# Shaping a minibinder against mouse Resistin-like alpha

A phenylalanine on a loop of mouse Resistin-like alpha is the landmark of this binding site. Together with a pair of leucines on a neighboring loop, it forms a hydrophobic patch bordered by backbone groups available for hydrogen bonding.

Target sequence: DETIEIIVENKVKELLANPANYPSTVTKTLSCTSVKTMNRWASCPAGMTATGCACGFACGSWEIQSGDTCNCLCLLVDWTTARCCQLS

Starting minibinder, 75 residues: SDPEIEALAAAIQAEDDPARIKALVVELRRVAEERGLSFHLGQPVATDEDGNLWHVITITIDGVVYEFRKLARAN

The two are predicted to dock like this:
Amino acid sequence: DETIEIIVENKVKELLANPANYPSTVTKTLSCTSVKTMNRWASCPAGMTATGCACGFACGSWEIQSGDTCNCLCLLVDWTTARCCQLS
Amino acid sequence: SDPEIEALAAAIQAEDDPARIKALVVELRRVAEERGLSFHLGQPVATDEDGNLWHVITITIDGVVYEFRKLARAN
């Protein structure tokens, strides 16, 4: 009935007036950077994942090892770029 | 045909060291560009009928295609 509803409404208002009482929200942001080497291997910094690779010298063949390291697979490779990302 | 281009193509065919092959390809590109010719490089991988994998280098200069095959993995 009305008395219980008023008590609950007032408590909710009191709690919401203090940001410390809000449920914890973890806002994650995708942060990305590129790591380039002048050979066939490019590794992401610790905590980051390789999301893709680019290879020089018209090389379109690559793989990602261990989730963080680009390996350009062509016979001739002059550079490798790893696109590294993390949620933070 | 251009004798310098043909000599570089023959050198690439004969060479097995990837670093030396890369240098020859760079020189071939320079020569082609110096002469105003188009230059296109590709590096496909191919499997032959026995299951062997080959690194293929394709170089097209003004419509003339040069193909070089270097063994990657024997079956």
């Amino acid at each position: 009935d009305e008395t219980i509803e008023i008590i609950v409404e007032n408590k909710v208002k009191e709690l919401l007036a203090n940001p410390a009482n809000y449920p914890s929200t973890v806002t994650k942001t995708l942060s990305c950077t590129s790591v380039k080497t002048m050979n066939r291997w490019a590794s992401c910094p610790a905590g980051m994942t390789a999301t893709g690779c680019a290879c020089g010298f018209a090389c379109g063949s690559w793989e990602i090892q261990s989730g963080d390291t680009c390996n350009c697979l062509c016979l001739l490779v002059d550079w490798t770029t790893a696109r590294c990302c993390q949620l933070s | 045909s251009d004798p310098e281009i043909e000599a570089l193509a023959a050198a690439i065919q004969a060479e097995d060291d990837p670093a030396r092959i890369k240098a020859l390809v760079v020189e071939l590109r320079r020569v082609a560009e110096e002469r105003g010719l188009s230059f296109h490089l590709g590096q496909p991988v191919a499997t032959d009928e026995d299951g062997n994998l080959w690194h293929v280098i394709t170089i097209t200069i003004d419509g003339v295609v040069y193909e070089f095959r270097k063994l990657a993995r024997a079956n």

The binder's second helix covers target Phe57, Leu75 and Leu76. From its first strand, Gln43 hydrogen-bonds to the backbone of both target loops, and from its second, His55 rests against target Cys74 and Leu75.

Every structure and every effect on binding described here comes from computation, not experiment. Each round mutates the baseline, the best design so far, and is judged against it.

## The binder's sheet and second helix

Round 1 combines L37R, G42S and H55F, and predicted binding is essentially unchanged. The new Phe55 lies against target Cys74 and Leu75 just as histidine does, suggesting that either flat ring fits. Binder position 42 still only grazes target Ala58, and position 37 has no lasting contact as leucine or arginine. The starting design remains the baseline.

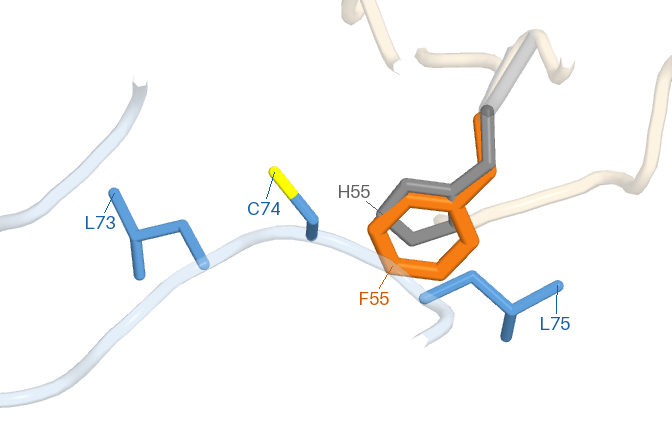
H55F beside target Leu73, Cys74 and Leu75, with the old side chain gray, the new one orange and target residues blue. Here and below, any dashes link polar atoms that lie close in one sampled model; the description keeps to bonds found in a majority of the models.

Round 2 tries P18M, K22Y and H55I, giving a design far less likely to bind, by the model. In the baseline, Pro18 and His55 both touch target Leu75, while Lys22 leans on target Phe57 and hydrogen-bonds to the backbone of target Val77. The mutant cannot be placed reliably, so there are no new contacts to single out a culprit.

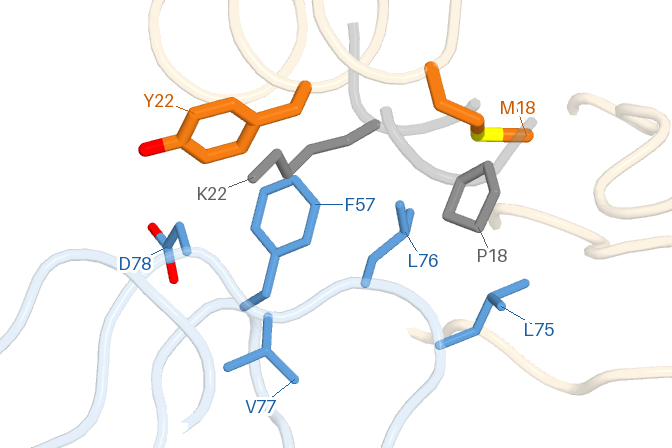
K22Y and P18M with target Phe57, Leu75, Leu76, Val77 and Asp78.

With A14N, K22Y and Q43N in round 3, predicted binding is again greatly reduced, and the pose is uncertain. Binder Ala14 has no regular target contact to lose, but Gln43 bridges the backbones of target Phe57 and Leu76. Asparagine carries the same amide on a chain one carbon shorter and may not span that gap, although K22Y could also contribute.

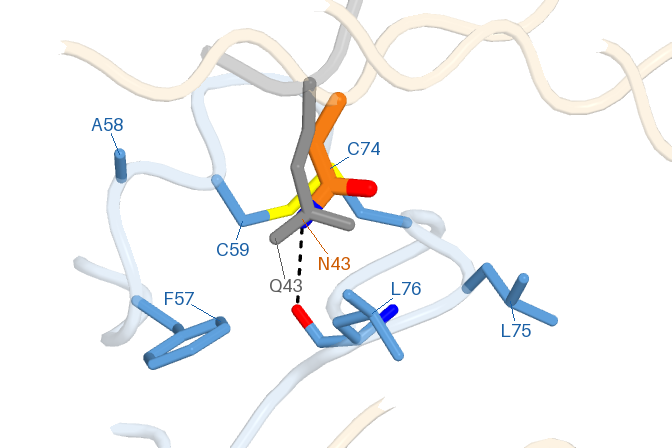
Q43N with target Phe57 to Cys59 and Cys74 to Leu76.

Round 4, K22R with V56I, is predicted to bind more weakly. Binder Arg22 keeps the contact with target Phe57 and reaches Asp78, but loses the lysine's hydrogen bond to the target's Val77 backbone. Position 56 stays off the interface. Conserving charge may not make up for a different shape, though an indirect effect of V56I is possible.

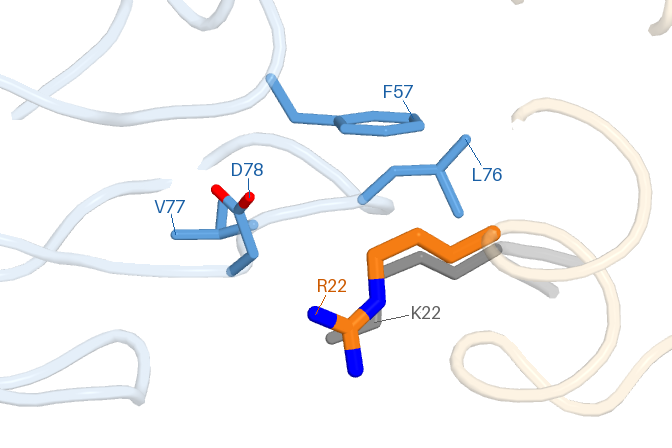
K22R near target Phe57, Leu76, Val77 and Asp78.

Round 5 brings P44R, H55F and T60D, and predicted binding is improved. Binder Arg44 brushes target Ser61 and Cys74, where proline has no consistent contact; Phe55 keeps the histidine's partners; position 60 remains out of contact.

Other binder residues shift too. Gln43 gains a main-chain hydrogen bond with the backbone of target Ala58 and packs against target Cys59, Lys22 picks up target Leu76, and Lys70 leaves target Leu75. Proline constrains a strand and lacks a backbone NH, so removing it may let this strand settle against the target, but the round does not isolate that effect. All three mutations enter the baseline.

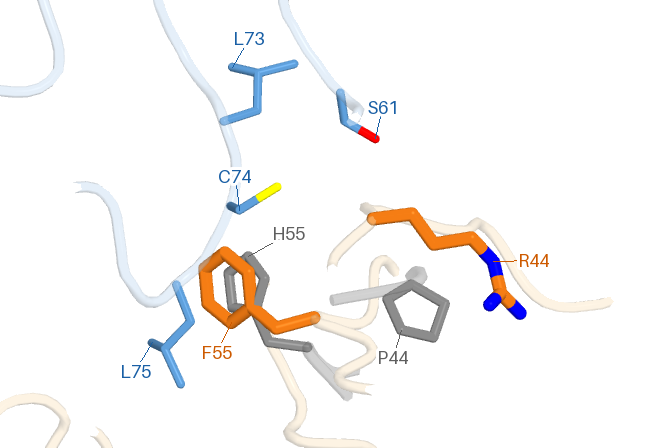
H55F and P44R with target Ser61, Leu73, Cys74 and Leu75.

## Around target Phe57 and the binder's periphery

In round 6, K22V alone is predicted to destabilize the complex severely. The binder's lysine lays its long hydrocarbon stem across target Phe57 and Leu76, whereas the valine design finds no convincing placement. A short side chain that branches next to the backbone probably cannot cover that surface, and valine is also less comfortable in a helix.

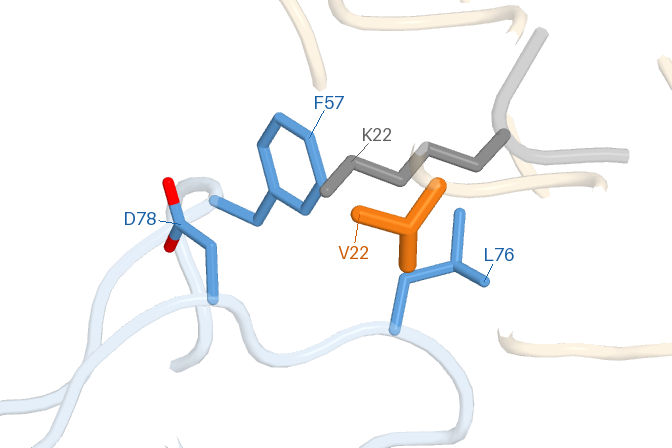
K22V with target Phe57, Leu76 and Asp78.

Round 7 pairs L37R with L53E and is predicted to bind slightly more tightly. Neither binder position holds a target contact before or after, so the contacts do not explain the gain. Both mutations are carried forward.

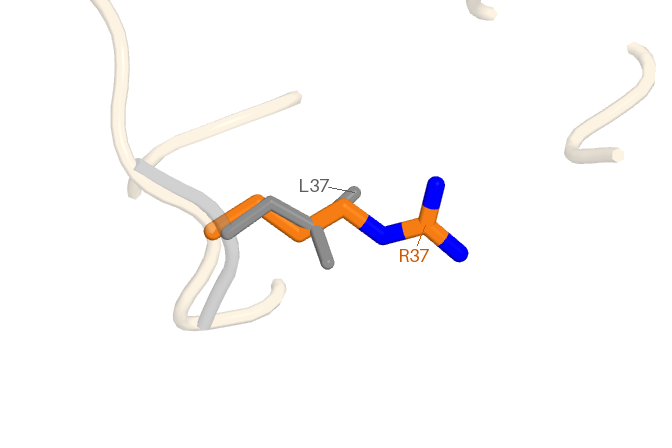
L37R, with no target residue close enough to be drawn.

Round 8 introduces K22Y, G42S and F55N, and predicted binding is reduced. Binder Tyr22 still covers target Phe57 and Leu76 and adds a hydrogen bond to Asp78. Binder Asn55 touches target Leu75 and bonds to its backbone, but gives up target Cys74. The binder's Lys70 returns to Leu75, and Ser42, like glycine, merely skims target Ala58. The new hydrogen bonds may not repay the loss of ring packing at 55, though the tyrosine could carry its own cost.

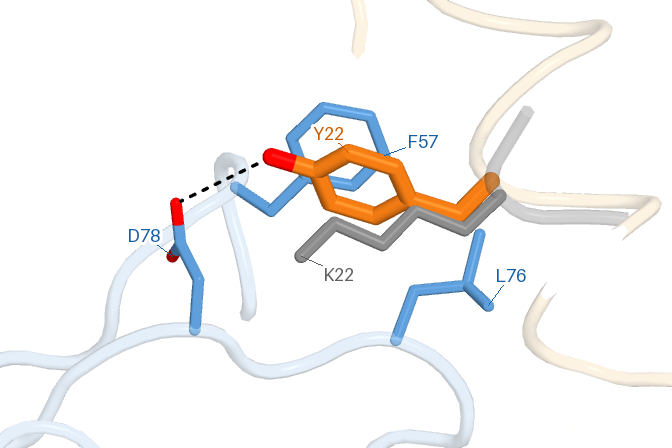
K22Y beside target Phe57, Leu76 and Asp78.

V26I and Q43L, in round 9, make the design much less likely to bind, by the model. Baseline Val26 touches target Phe57. Baseline Gln43 bonds through its side chain to the backbone of target Phe57 and Leu76, and through its main chain to target Ala58 and Gly60. Leucine has no side-chain amide to offer, which makes it the likelier cause, but the mutant's pose is too uncertain to interpret.

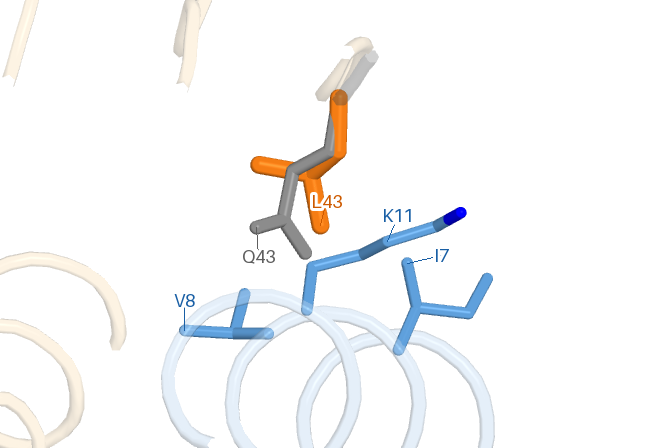
Q43L, with the old binder laid onto the new pose and target Ile7, Val8 and Lys11 drawn.

Round 10 makes the single mutation K22M, leaving predicted binding about level. The methionine covers target Phe57 and Leu76 and also meets Asp78. Elsewhere, binder Lys70 regains target Leu75 while binder Gln43 loses target Cys59. Set beside K22V, this suggests that reach and shape matter more at 22 than positive charge. The baseline keeps lysine.

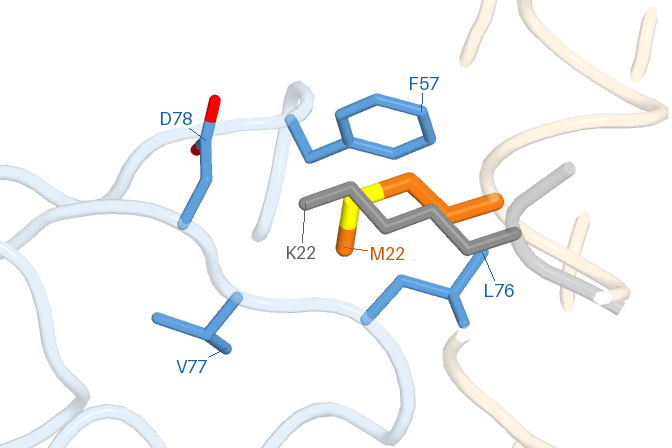
K22M with target Phe57, Leu76, Val77 and Asp78.

Round 11 combines K22Q, V25L and L41E, which together are predicted to destabilize the complex. Binder Gln22 and Leu25 keep their predecessors' partners. Binder Glu41 still touches target Phe57 but loses Ala58, and binder Val26 slips off Phe57. Putting a carboxylate against a nonpolar ring is a plausible penalty, although the three effects cannot be separated.

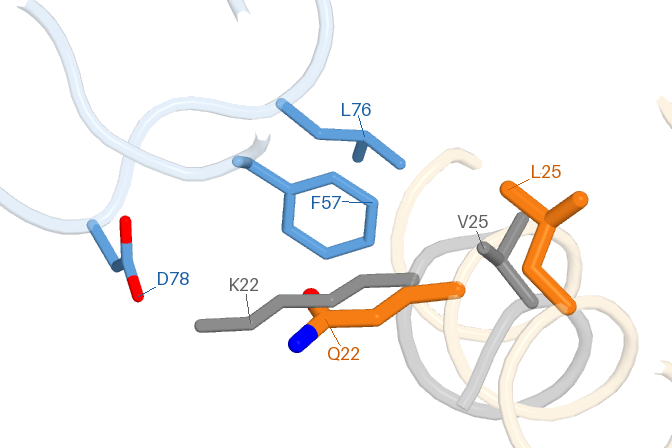
K22Q and V25L near target Phe57, Leu76 and Asp78.

With V25I alone in round 12, predicted binding is slightly improved. Valine and isoleucine both sit against target Phe57, so the extra carbon presumably fills out an existing contact a little better. Ile25 joins the baseline.

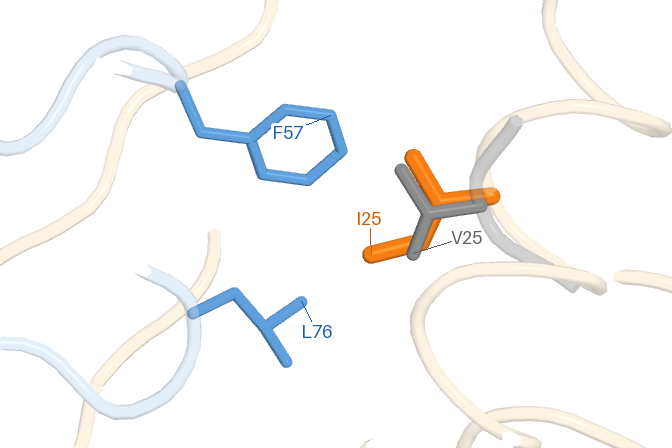
V25I beside target Phe57 and Leu76.

## The binder's first strand and its neighbors

Round 13 tries K22Y, G42I and Q43L, and the design is predicted to bind far more weakly. No dependable pose emerges. The mutations replace the binder's lysine over target Phe57 and Leu76, add bulk near target Ala58, and remove the amide that links the target loops. The parallel with round 9 points toward Q43L without proving it responsible.

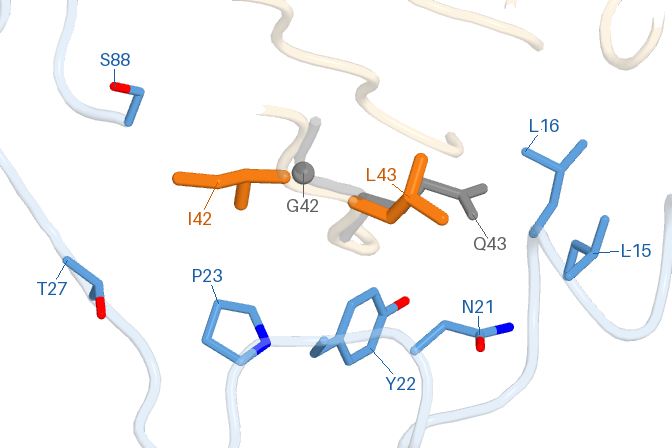
Q43L and G42I, with the old binder laid onto the new pose and target residues including Leu15, Leu16, Tyr22 and Pro23 drawn.

In round 14, K22H and R44D leave predicted binding much as it is. Binder His22 retains target Phe57 and Leu76, and binder Asp44 hydrogen-bonds to target Ser61, while binder Ile25 loses its contact with Phe57. Unless opposing effects cancel, position 44 does not need a positive charge, which fits the idea that losing proline matters in round 5. Neither mutation is kept.

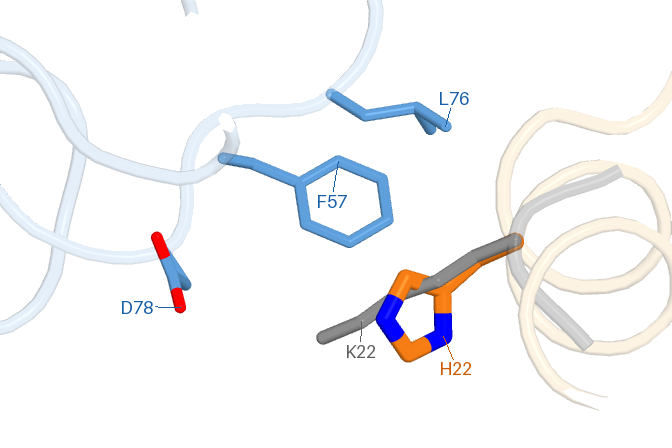
K22H with target Phe57, Leu76 and Asp78.

Round 15 is the reversion F55H, and predicted binding is effectively unchanged. The histidine rests on target Cys74 and Leu75, and both it and binder Gln43 gain hydrogen bonds to the Leu75 backbone. The two rings appear interchangeable, which argues against H55F being the main source of the gain in round 5. Phe55 stays in the baseline.

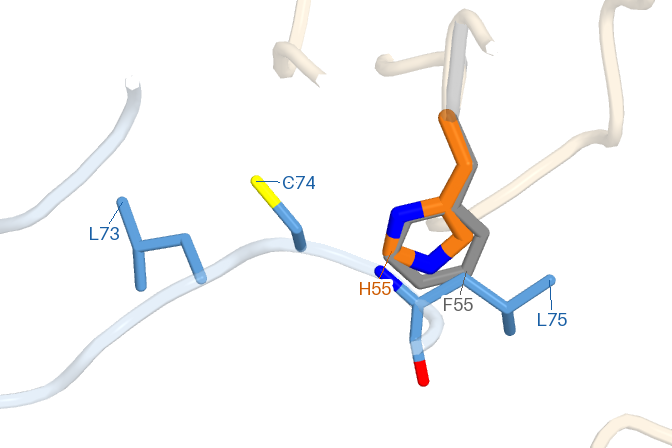
F55H beside target Leu73, Cys74 and Leu75.

After G42M in round 16, the design is about as likely to bind as before, by the model. Despite its size, methionine makes only the same glancing contact with target Ala58 as glycine, so the side chain probably points away from the interface. The baseline retains glycine.

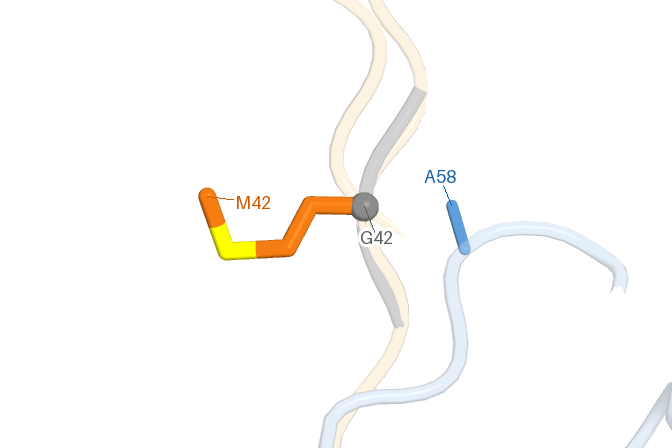
G42M near target Ala58.

Round 17 combines P18F, Q43N and F55H, and predicted binding is sharply reduced. Binder Phe18 touches target Leu75 as proline does, and His55 behaves as in round 15. Binder Asn43 keeps the hydrogen bonds to target Phe57, Ala58 and Gly60, but bonds to the backbone of Leu75 instead of Leu76 and no longer packs against Leu76.

A new salt bridge from binder Lys22 to target Asp78 and a contact from binder Val45 to target Cys74 do not compensate. Since F55H alone is neutral, suspicion falls on the shortened amide at 43, the bulky ring at 18, or both.

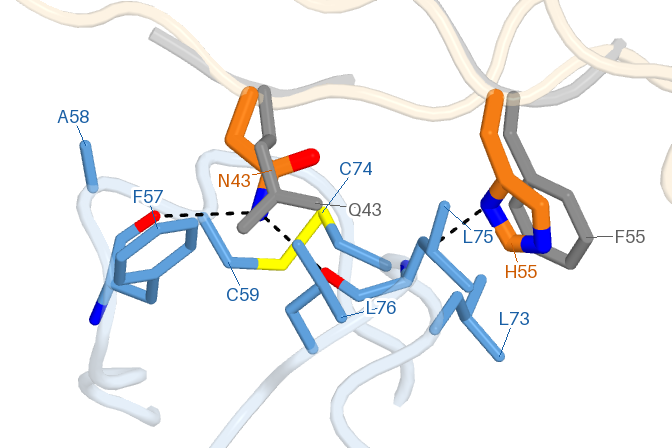
Q43N and F55H with target Phe57 to Cys59 and Leu73 to Leu76.

## The interface as a whole

The best design is the baseline set in round 12, carrying V25I, L37R, P44R, L53E, H55F and T60D. It is predicted to bind far more tightly than the starting design, with moderate confidence in the modelled interface.

Final sequence: SDPEIEALAAAIQAEDDPARIKALIVELRRVAEERGRSFHLGQRVATDEDGNEWFVITIDIDGVVYEFRKLARAN

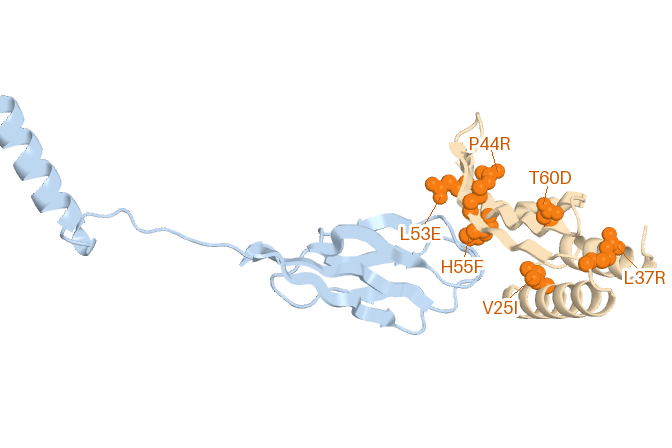
The final complex, with the target pale blue, the binder pale orange and side chains that differ from the start as orange spheres.

The predictions favor a binder that hydrogen-bonds to the target's loop backbones and covers the hydrophobic side chains beside them. Binder Gln43 is central, linking target Phe57 and Leu76 while its main chain pairs with Ala58 and Gly60. Binder Val45 extends that contact to target Ser61 and Leu73, and position 44 between them accepts arginine or aspartate.

Around target Phe57, the model favors nonpolar packing from binder Leu41 and Ile25, the latter slightly ahead of valine. Binder position 22 needs to reach across target Phe57 and Leu76, as lysine, methionine and apparently histidine do without penalty. Target Leu75 is served by binder Pro18 and a flat ring at 55, either phenylalanine or histidine.

The clearest thing to avoid is valine at binder position 22. Every design with asparagine or leucine at 43, tyrosine or arginine at 22, glutamate at 41, a nonaromatic residue at 55 or a replacement for Pro18 is also predicted to bind more weakly, though always alongside other mutations. Extra polar contacts bring no dependable gain, and the predictions favor preserving the glutamine bridge and the close packing around it.